Client: The target is tail completion protein gp17 from Methanobrevibacter sp., with this sequence: MVNAKKIYSQLLSNARILEIIPEENIFNSYPSLISQFPCIIFLDENQNDIEYADNKSLATRCSVSIHVFSKKIDGYPTTSEIALVVTEVMNNDFWNCSSNGEVSDPQQDVEHRVLNFNKSILY

The starting design is a 63-residue minibinder: QEPPFFDALDFLLLSPEARSEYLRALRSFLSEFLKSEDDSPDAFETIKEKLRQIRKEFLARAQ

The predicted pose of the binder on its target:
Amino acid sequence: MVNAKKIYSQLLSNARILEIIPEENIFNSYPSLISQFPCIIFLDENQNDIEYADNKSLATRCSVSIHVFSKKIDGYPTTSEIALVVTEVMNNDFWNCSSNGEVSDPQQDVEHRVLNFNKSILY
Amino acid sequence: QEPPFFDALDFLLLSPEARSEYLRALRSFLSEFLKSEDDSPDAFETIKEKLRQIRKEFLARAQ
């Protein structure tokens, strides 16, 4: 999916991201164990046709989920702080945030937040 | 105060002047990545390795 390459490139070329997230901690797939903090995991979701005229597709809707992890330890950024910067990066490429919420994590002292974005692309 | 993971924040290890040059080099390289039609997991790993090379070169200049 072309979106994954673009999202990765936009995150890596953003100074505000690079000031708070180690470059090695930006992932395009979900590992079995989250062990590097803080980190960003972006998951390039499905692409579906959503707008039609005269039985032809006029647009497609893409969705991405972005998982943000940090630690509840002094000196680590909060996931809310990371999410603010991630949302700015995504908004600059016309993604709309549809949800942003903290999620329980079984690991002690881990903060986990999930953002969902969508974008309509005209043919 | 430096965060506990500061040694992993290679960008902050660069001087302010080097950061601007680094971002320019990244954007130039990543524009070529975006033109590539290879979306495989191998392409991402190759790009990560090349990004490490670029970082290493800039960190060496910071000495």

How does it sit?

Consultant: All the structures and binding changes here are computed, not measured in the lab. The binder uses an opening loop and two helices. In the loop, F5 lies against target P22, P38, Y76 and P77, while L9 and F11 cover parts of the stretch from target A15 to P22. Helix 1 runs along target K5, K6, S9 and S13. Helix 2 rests F44, K48 and L51 on target Y8, and its R52 and R55 form salt bridges at target E23 and E24.

Client: Each candidate mutates the best binder so far, which we'll call the reference. Does binding survive L30F with L34F intact?

Consultant: No, predicted binding weakens sharply. In helix 1, L30 touches target S9, and L34 touches target K5, K6 and S9. With both enlarged, the model finds no reliable pose. Two rings may be too bulky against the target helix.

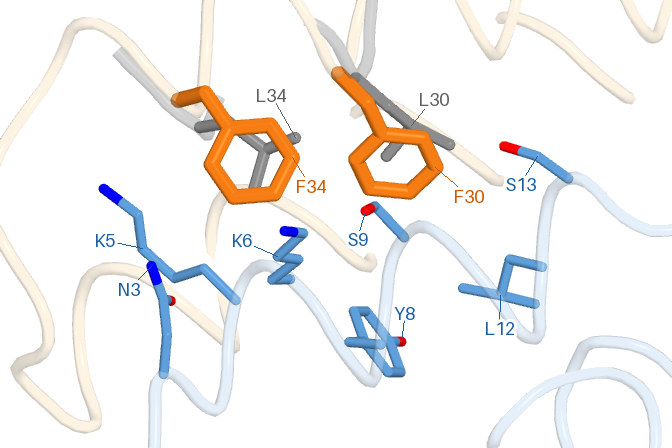
L30F and L34F near target K5, K6 and S9, with old side chains gray, new ones orange and target residues blue. Throughout, dashed lines are the polar contacts of just the one model drawn; the text counts only contacts that most of the models share.

Client: Relative to the reference, is the L34E and A60R candidate a tighter or a looser binder?

Consultant: Tighter, as predicted. E34 gives up leucine's contact with target K5, stays against K6 and S9, and adds a hydrogen bond to S9. Binder D38 also gains a backbone hydrogen bond to target K5. Glutamate plausibly suits this polar, lysine-rich patch. Position 60, in helix 2, has no lasting target contact either way, though its contribution can't be excluded. Both mutations enter the reference.

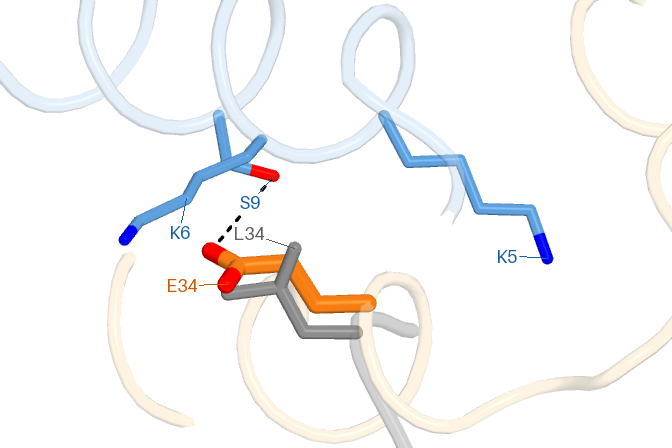
L34E beside target K5, K6 and S9.

Client: Can you tell me whether F11L with K48R improves affinity?

Consultant: No, predicted affinity drops steeply. The loop's F11 covers target A15, L18 and E19, while K48 in helix 2 only grazes target Y8, E24, I26 and F27. The candidate has no trustworthy pose. Losing the broad ring may matter, but the two effects can't be separated.

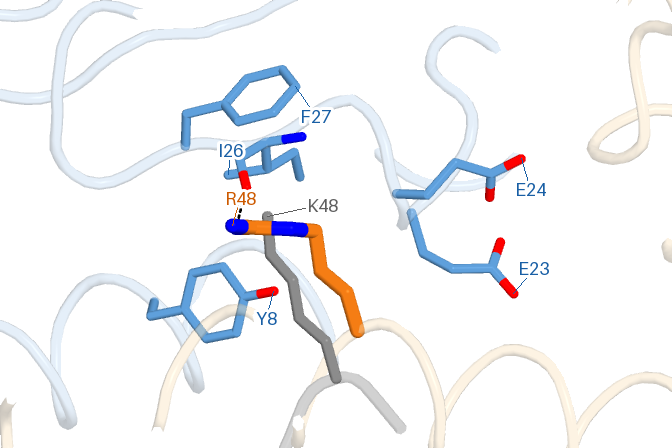
K48R with target Y8, E24, I26 and F27.

Client: Are L30M and L51F predicted to strengthen or weaken binding?

Consultant: Predicted to weaken it greatly. M30 keeps leucine's contacts with target S9 and L12, and F51 in helix 2 keeps those with target Y8 and L12. Binder R27 stops resting against target S13, but the contacts hardly explain so large a decline.

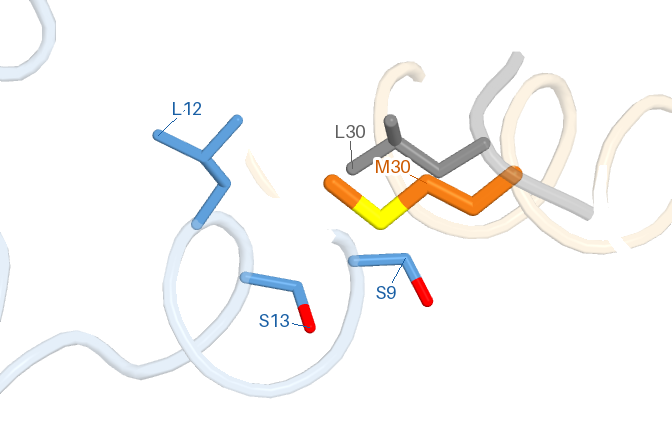
L30M near target S9, L12 and S13.

Client: Does binding survive F5S with P41Q intact?

Consultant: Yes, and it is predicted to improve. In the reference, F5 leans only on target Y76. S5 makes a backbone hydrogen bond to that residue, and binder F6 now settles against target P38, Y76 and P77, a good setting for an aromatic ring. In helix 2, Q41 hydrogen-bonds to target N28, where proline has no stable contact. Binder L51 loses target Y8. Either mutation could drive the gain, and both are carried forward.

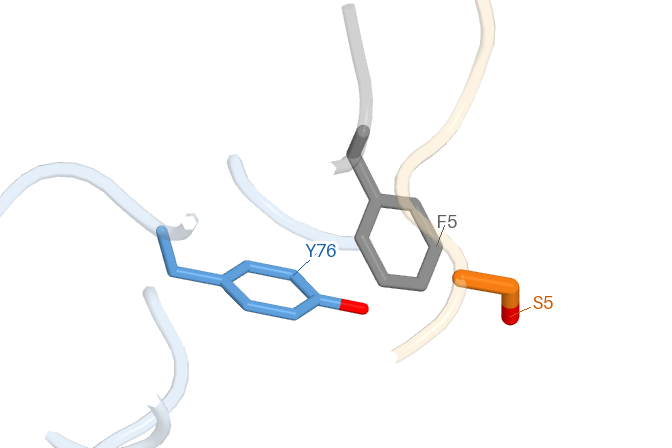
F5S beside target Y76, with the old binder laid onto the new pose.

Client: Is the L13S and R19K candidate tighter or looser than this reference?

Consultant: Much looser, by prediction. Neither position 13 in the loop nor 19 in helix 1 holds onto the target, before or after. Yet binder F6 loses target Y76 and P77, and binder D7 loses its hydrogen bond to target N25. The original residues may help position the loop indirectly.

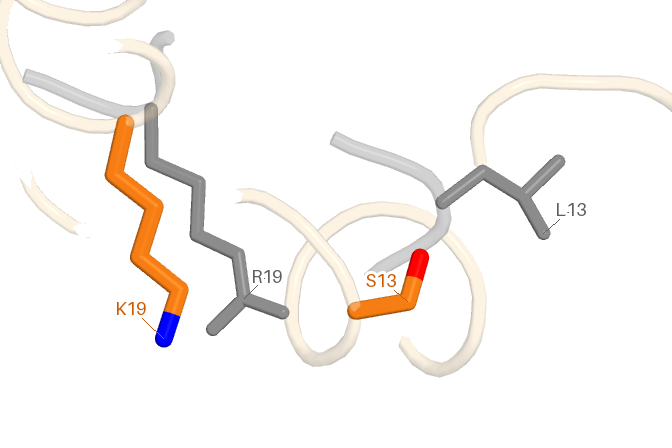
L13S and R19K, with no target residue close enough to be drawn.

Client: Does K48R with L51V improve affinity?

Consultant: No, predicted affinity drops. K48 rests on target Y8. R48 keeps that contact, reaches target F27, and hydrogen-bonds to target Y8 and the backbone of E24 and I26. The shorter V51, however, only brushes target L12, which leucine sits against, and binder D7 loses target P22 and N25. Extra hydrogen bonds don't guarantee a better design.

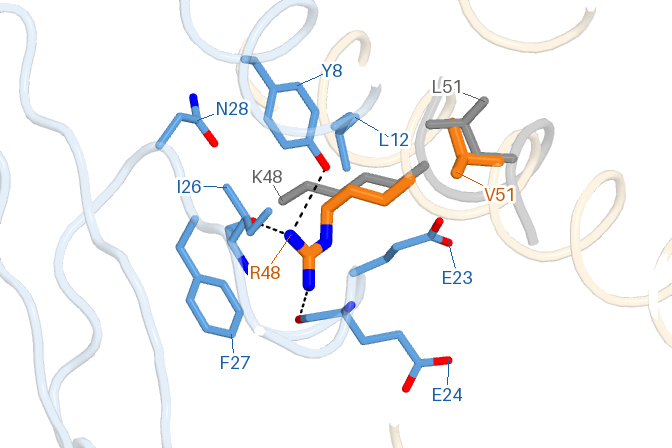
K48R and L51V with target Y8, L12, E24, I26 and F27.

Client: Are L9F and L30V predicted to strengthen or weaken binding?

Consultant: Predicted to weaken it substantially. The loop's L9 fits along target E19, I20, I21 and P22, whereas F9 just skims I20 and P22. V30 retains target S9 and L12 but loses Y8. All these side chains are hydrophobic, so shape and reach are the likelier problem.

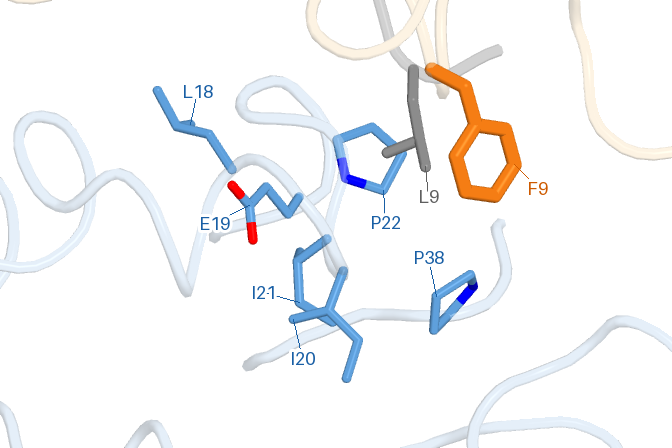
L9F along target E19, I20, I21 and P22.

Client: Does binding survive A8R with D38W intact?

Consultant: No, it weakens in the prediction. The opening loop's A8 grazes target P22, and R8 finds no lasting partner. Between the helices, W38 preserves the backbone hydrogen bond to target K5, but binder D39 loses its salt bridge to that lysine, and binder L30 loses target Y8 and L12. Removing negative charge near the lysine may contribute.

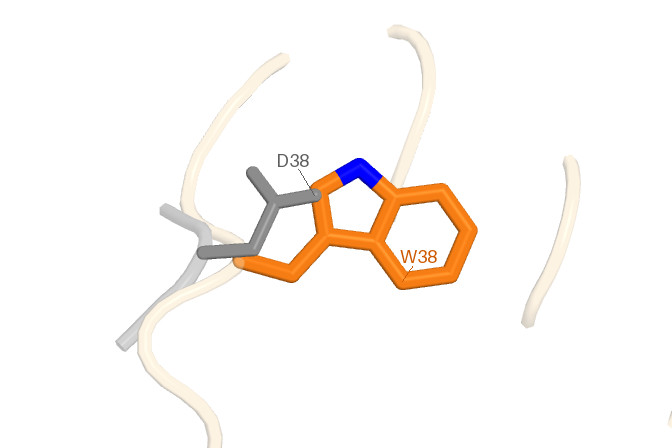
D38W, with no target residue near enough to be drawn.

Client: Relative to the reference, is F44L with R55K tighter or looser?

Consultant: Far looser, in the model. In helix 2, F44 spans target A4, K5, Y8 and N28, while leucine makes only glancing contact with K5 and N28. Binder Q41 also loses its bond to target N28. K55 preserves arginine's salt bridges to target E23 and E24, which makes the missing ring the likelier cause.

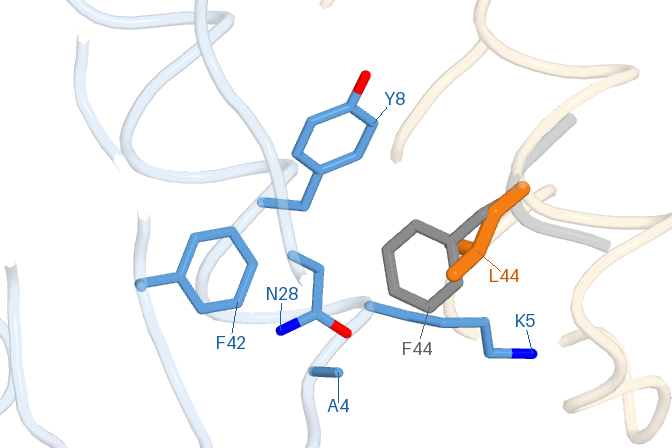
F44L among target A4, K5, Y8 and N28.

Client: Tell me whether Q41E with R52Q improves affinity.

Consultant: No, computed affinity falls. E41 still hydrogen-bonds to target N28, but Q52 loses both the packing and the salt bridge that arginine has with target E24. Both mutations make helix 2 more negative, which probably suits this acidic part of the target poorly.

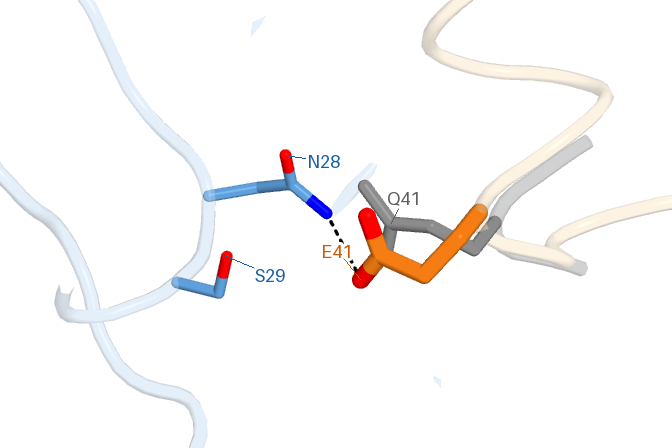
Q41E beside target N28 and S29.

Client: Are F6Y and F11V predicted to strengthen or weaken binding?

Consultant: Predicted to weaken it a great deal. Y6 keeps phenylalanine's contacts with target P38, Y76 and P77 and adds I20 and P22. But V11 has no firm contact in place of F11's with target A15, L18 and E19, and binder L9 loses target I20. As with F11L, a smaller side chain may leave that patch uncovered.

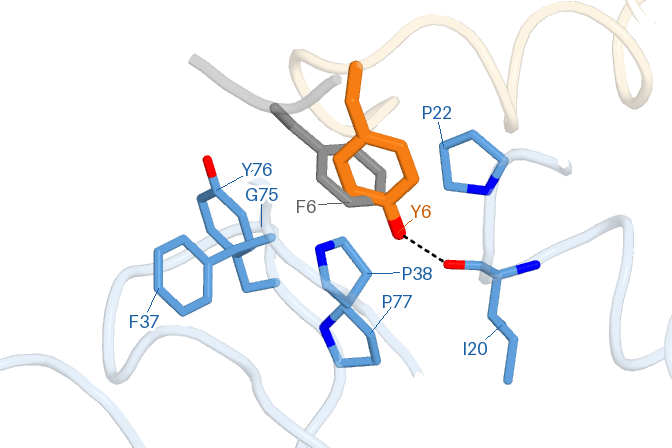
F6Y with target I20, P22, P38, Y76 and P77.

Client: Does binding survive L23Y with E34Q intact?

Consultant: No, predicted binding deteriorates badly. In helix 1, L23 sits against target S13 and A15, and E34 touches target K6 and hydrogen-bonds to S9. The candidate can't be placed with confidence, so added bulk at 23 and lost charge at 34 both remain possible explanations.

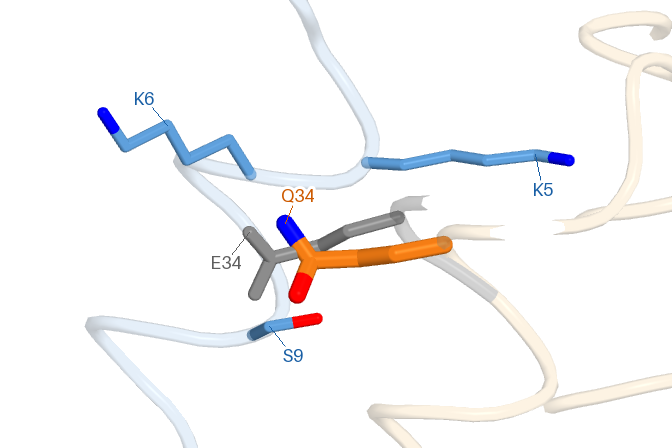
E34Q near target K5, K6 and S9.

Client: Is the F44N and R52H candidate tighter or looser than the reference?

Consultant: Predicted to be far looser. It removes the ring lying on target A4, K5, Y8 and N28, along with the arginine paired with target E24. No dependable pose emerges. Asparagine is small and polar and histidine is mostly uncharged, so helix 2 may lose two anchors at once.

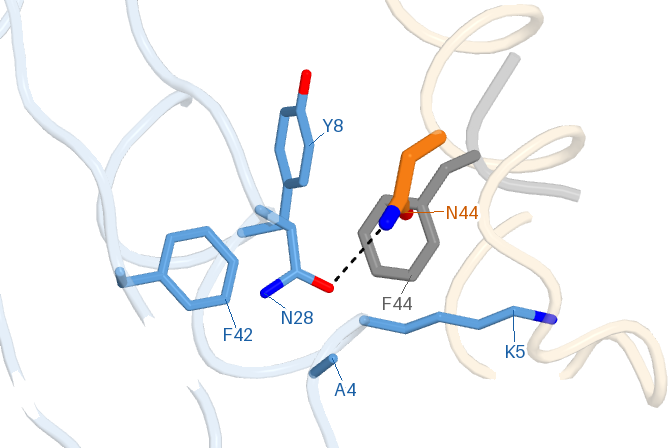
F44N with target A4, K5, Y8 and N28.

Client: Does P3V with Y22F improve affinity?

Consultant: No, modelled affinity drops sharply. In the loop, V3 reaches target Y76, which proline doesn't, while binder F6 loses that contact. In helix 1, Y22 leans on target E23 and hydrogen-bonds to it. F22 lacks the hydroxyl, loses E23 and merely brushes target L18. That hydroxyl may matter, though the loop change could too.

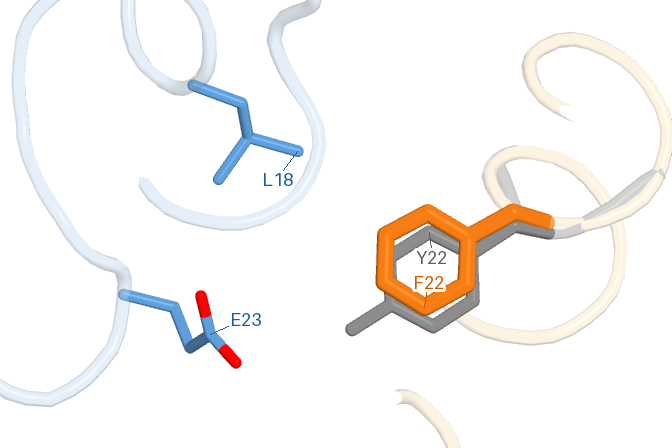
Y22F with target L18 and E23.

Client: Are L23W and E37Q predicted to strengthen or weaken binding?

Consultant: Predicted to weaken it severely. L23 contacts target S13 and A15, whereas E37, between the helices, hardly meets target K5. The candidate's placement is too uncertain to assign contacts. As with L23Y, a large ring may not fit where leucine does.

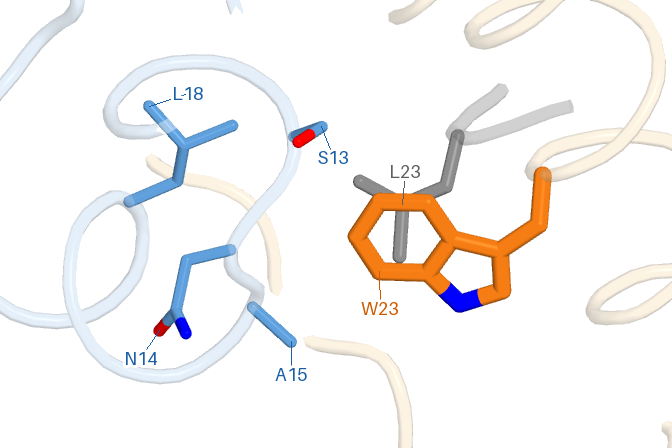
L23W near target S13, A15 and L18.

Client: Does binding survive R27S with R55H intact?

Consultant: No, a large loss is predicted. R27 in helix 1 lies against target S13 and hydrogen-bonds to its backbone, and serine loses both interactions. H55 touches and hydrogen-bonds to target E23, but arginine's salt bridges to E23 and E24 disappear. Both sites seem to suit long, positive side chains.

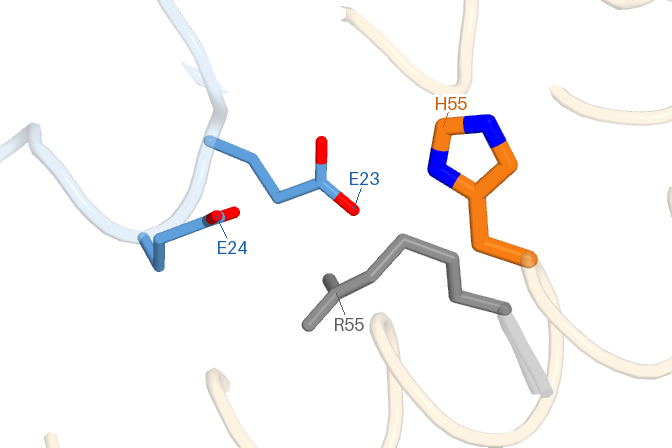
R55H beside target E23 and E24.

Client: Relative to the reference, is D7F with L30W tighter or looser?

Consultant: Much looser, according to the prediction. The loop's D7 touches target P22 and hydrogen-bonds to N25, while L30 fits against target Y8, S9 and L12. The model offers no credible arrangement for the candidate. Phenylalanine's side chain can't make that hydrogen bond, and tryptophan may crowd the target helix.

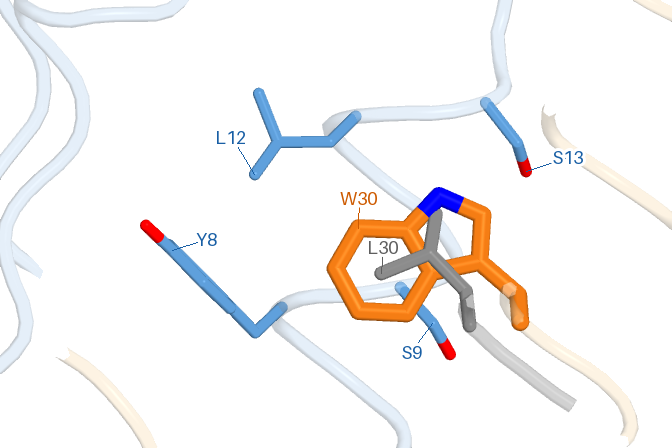
L30W near target Y8, S9 and L12.

Client: Can you tell me whether S5R with L23F improves affinity?

Consultant: No, predicted affinity falls a long way. R5 loses serine's backbone hydrogen bond to target Y76, and binder F6 loses Y76 too. F23 keeps target S13 and A15 and adds L18, but neighbouring binder Y22 no longer rests on target E23. The ring can be accommodated here, though perhaps at a cost to its surroundings.

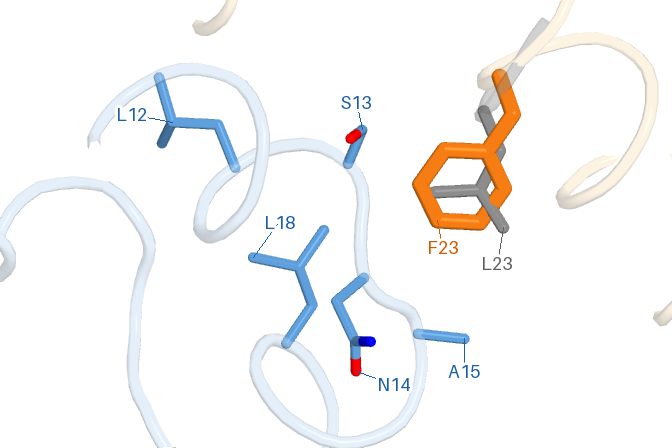
L23F with target S13, A15 and L18.

Client: Which design comes out best overall?

Consultant: The one carrying F5S, L34E, P41Q and A60R. It is predicted to bind better than the start, with a confidently modelled interface. Its sequence is: QEPPSFDALDFLLLSPEARSEYLRALRSFLSEFEKSEDDSQDAFETIKEKLRQIRKEFLRRAQ

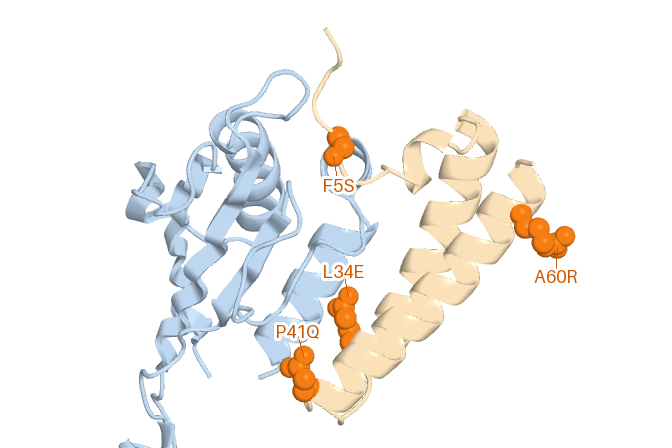
The whole final complex, with the target pale blue, the binder pale orange and side chains that differ from the start as orange spheres.

Client: What does this target want from a binder?

Consultant: Since the mutations come in pairs, each preference is an inference. In the opening loop, the predictions favor serine at 5, with aromatic F6 against target P38, Y76 and P77, and D7 bonding to target N25. They favor L9 along target E19 to P22, and F11 over target A15, L18 and E19.

In helix 1, they favor Y22 for its hydrogen bond to target E23, R27 reaching target S13, and leucines at 23 and 30. Around target K5, K6 and S9, polar and acidic groups do well, notably E34 and the nearby D39. In helix 2, they favor Q41 at target N28, the F44 ring against target K5 and Y8, L51 on target L12, and positive residues at 52 and 55 facing target E23 and E24.

They argue against putting aromatic rings at 23 or 30, shrinking the phenylalanines at 11 or 44, and removing the charge at 52 or 55. They also counsel caution with L13 and R19, where changes can be costly even without direct contact with the target.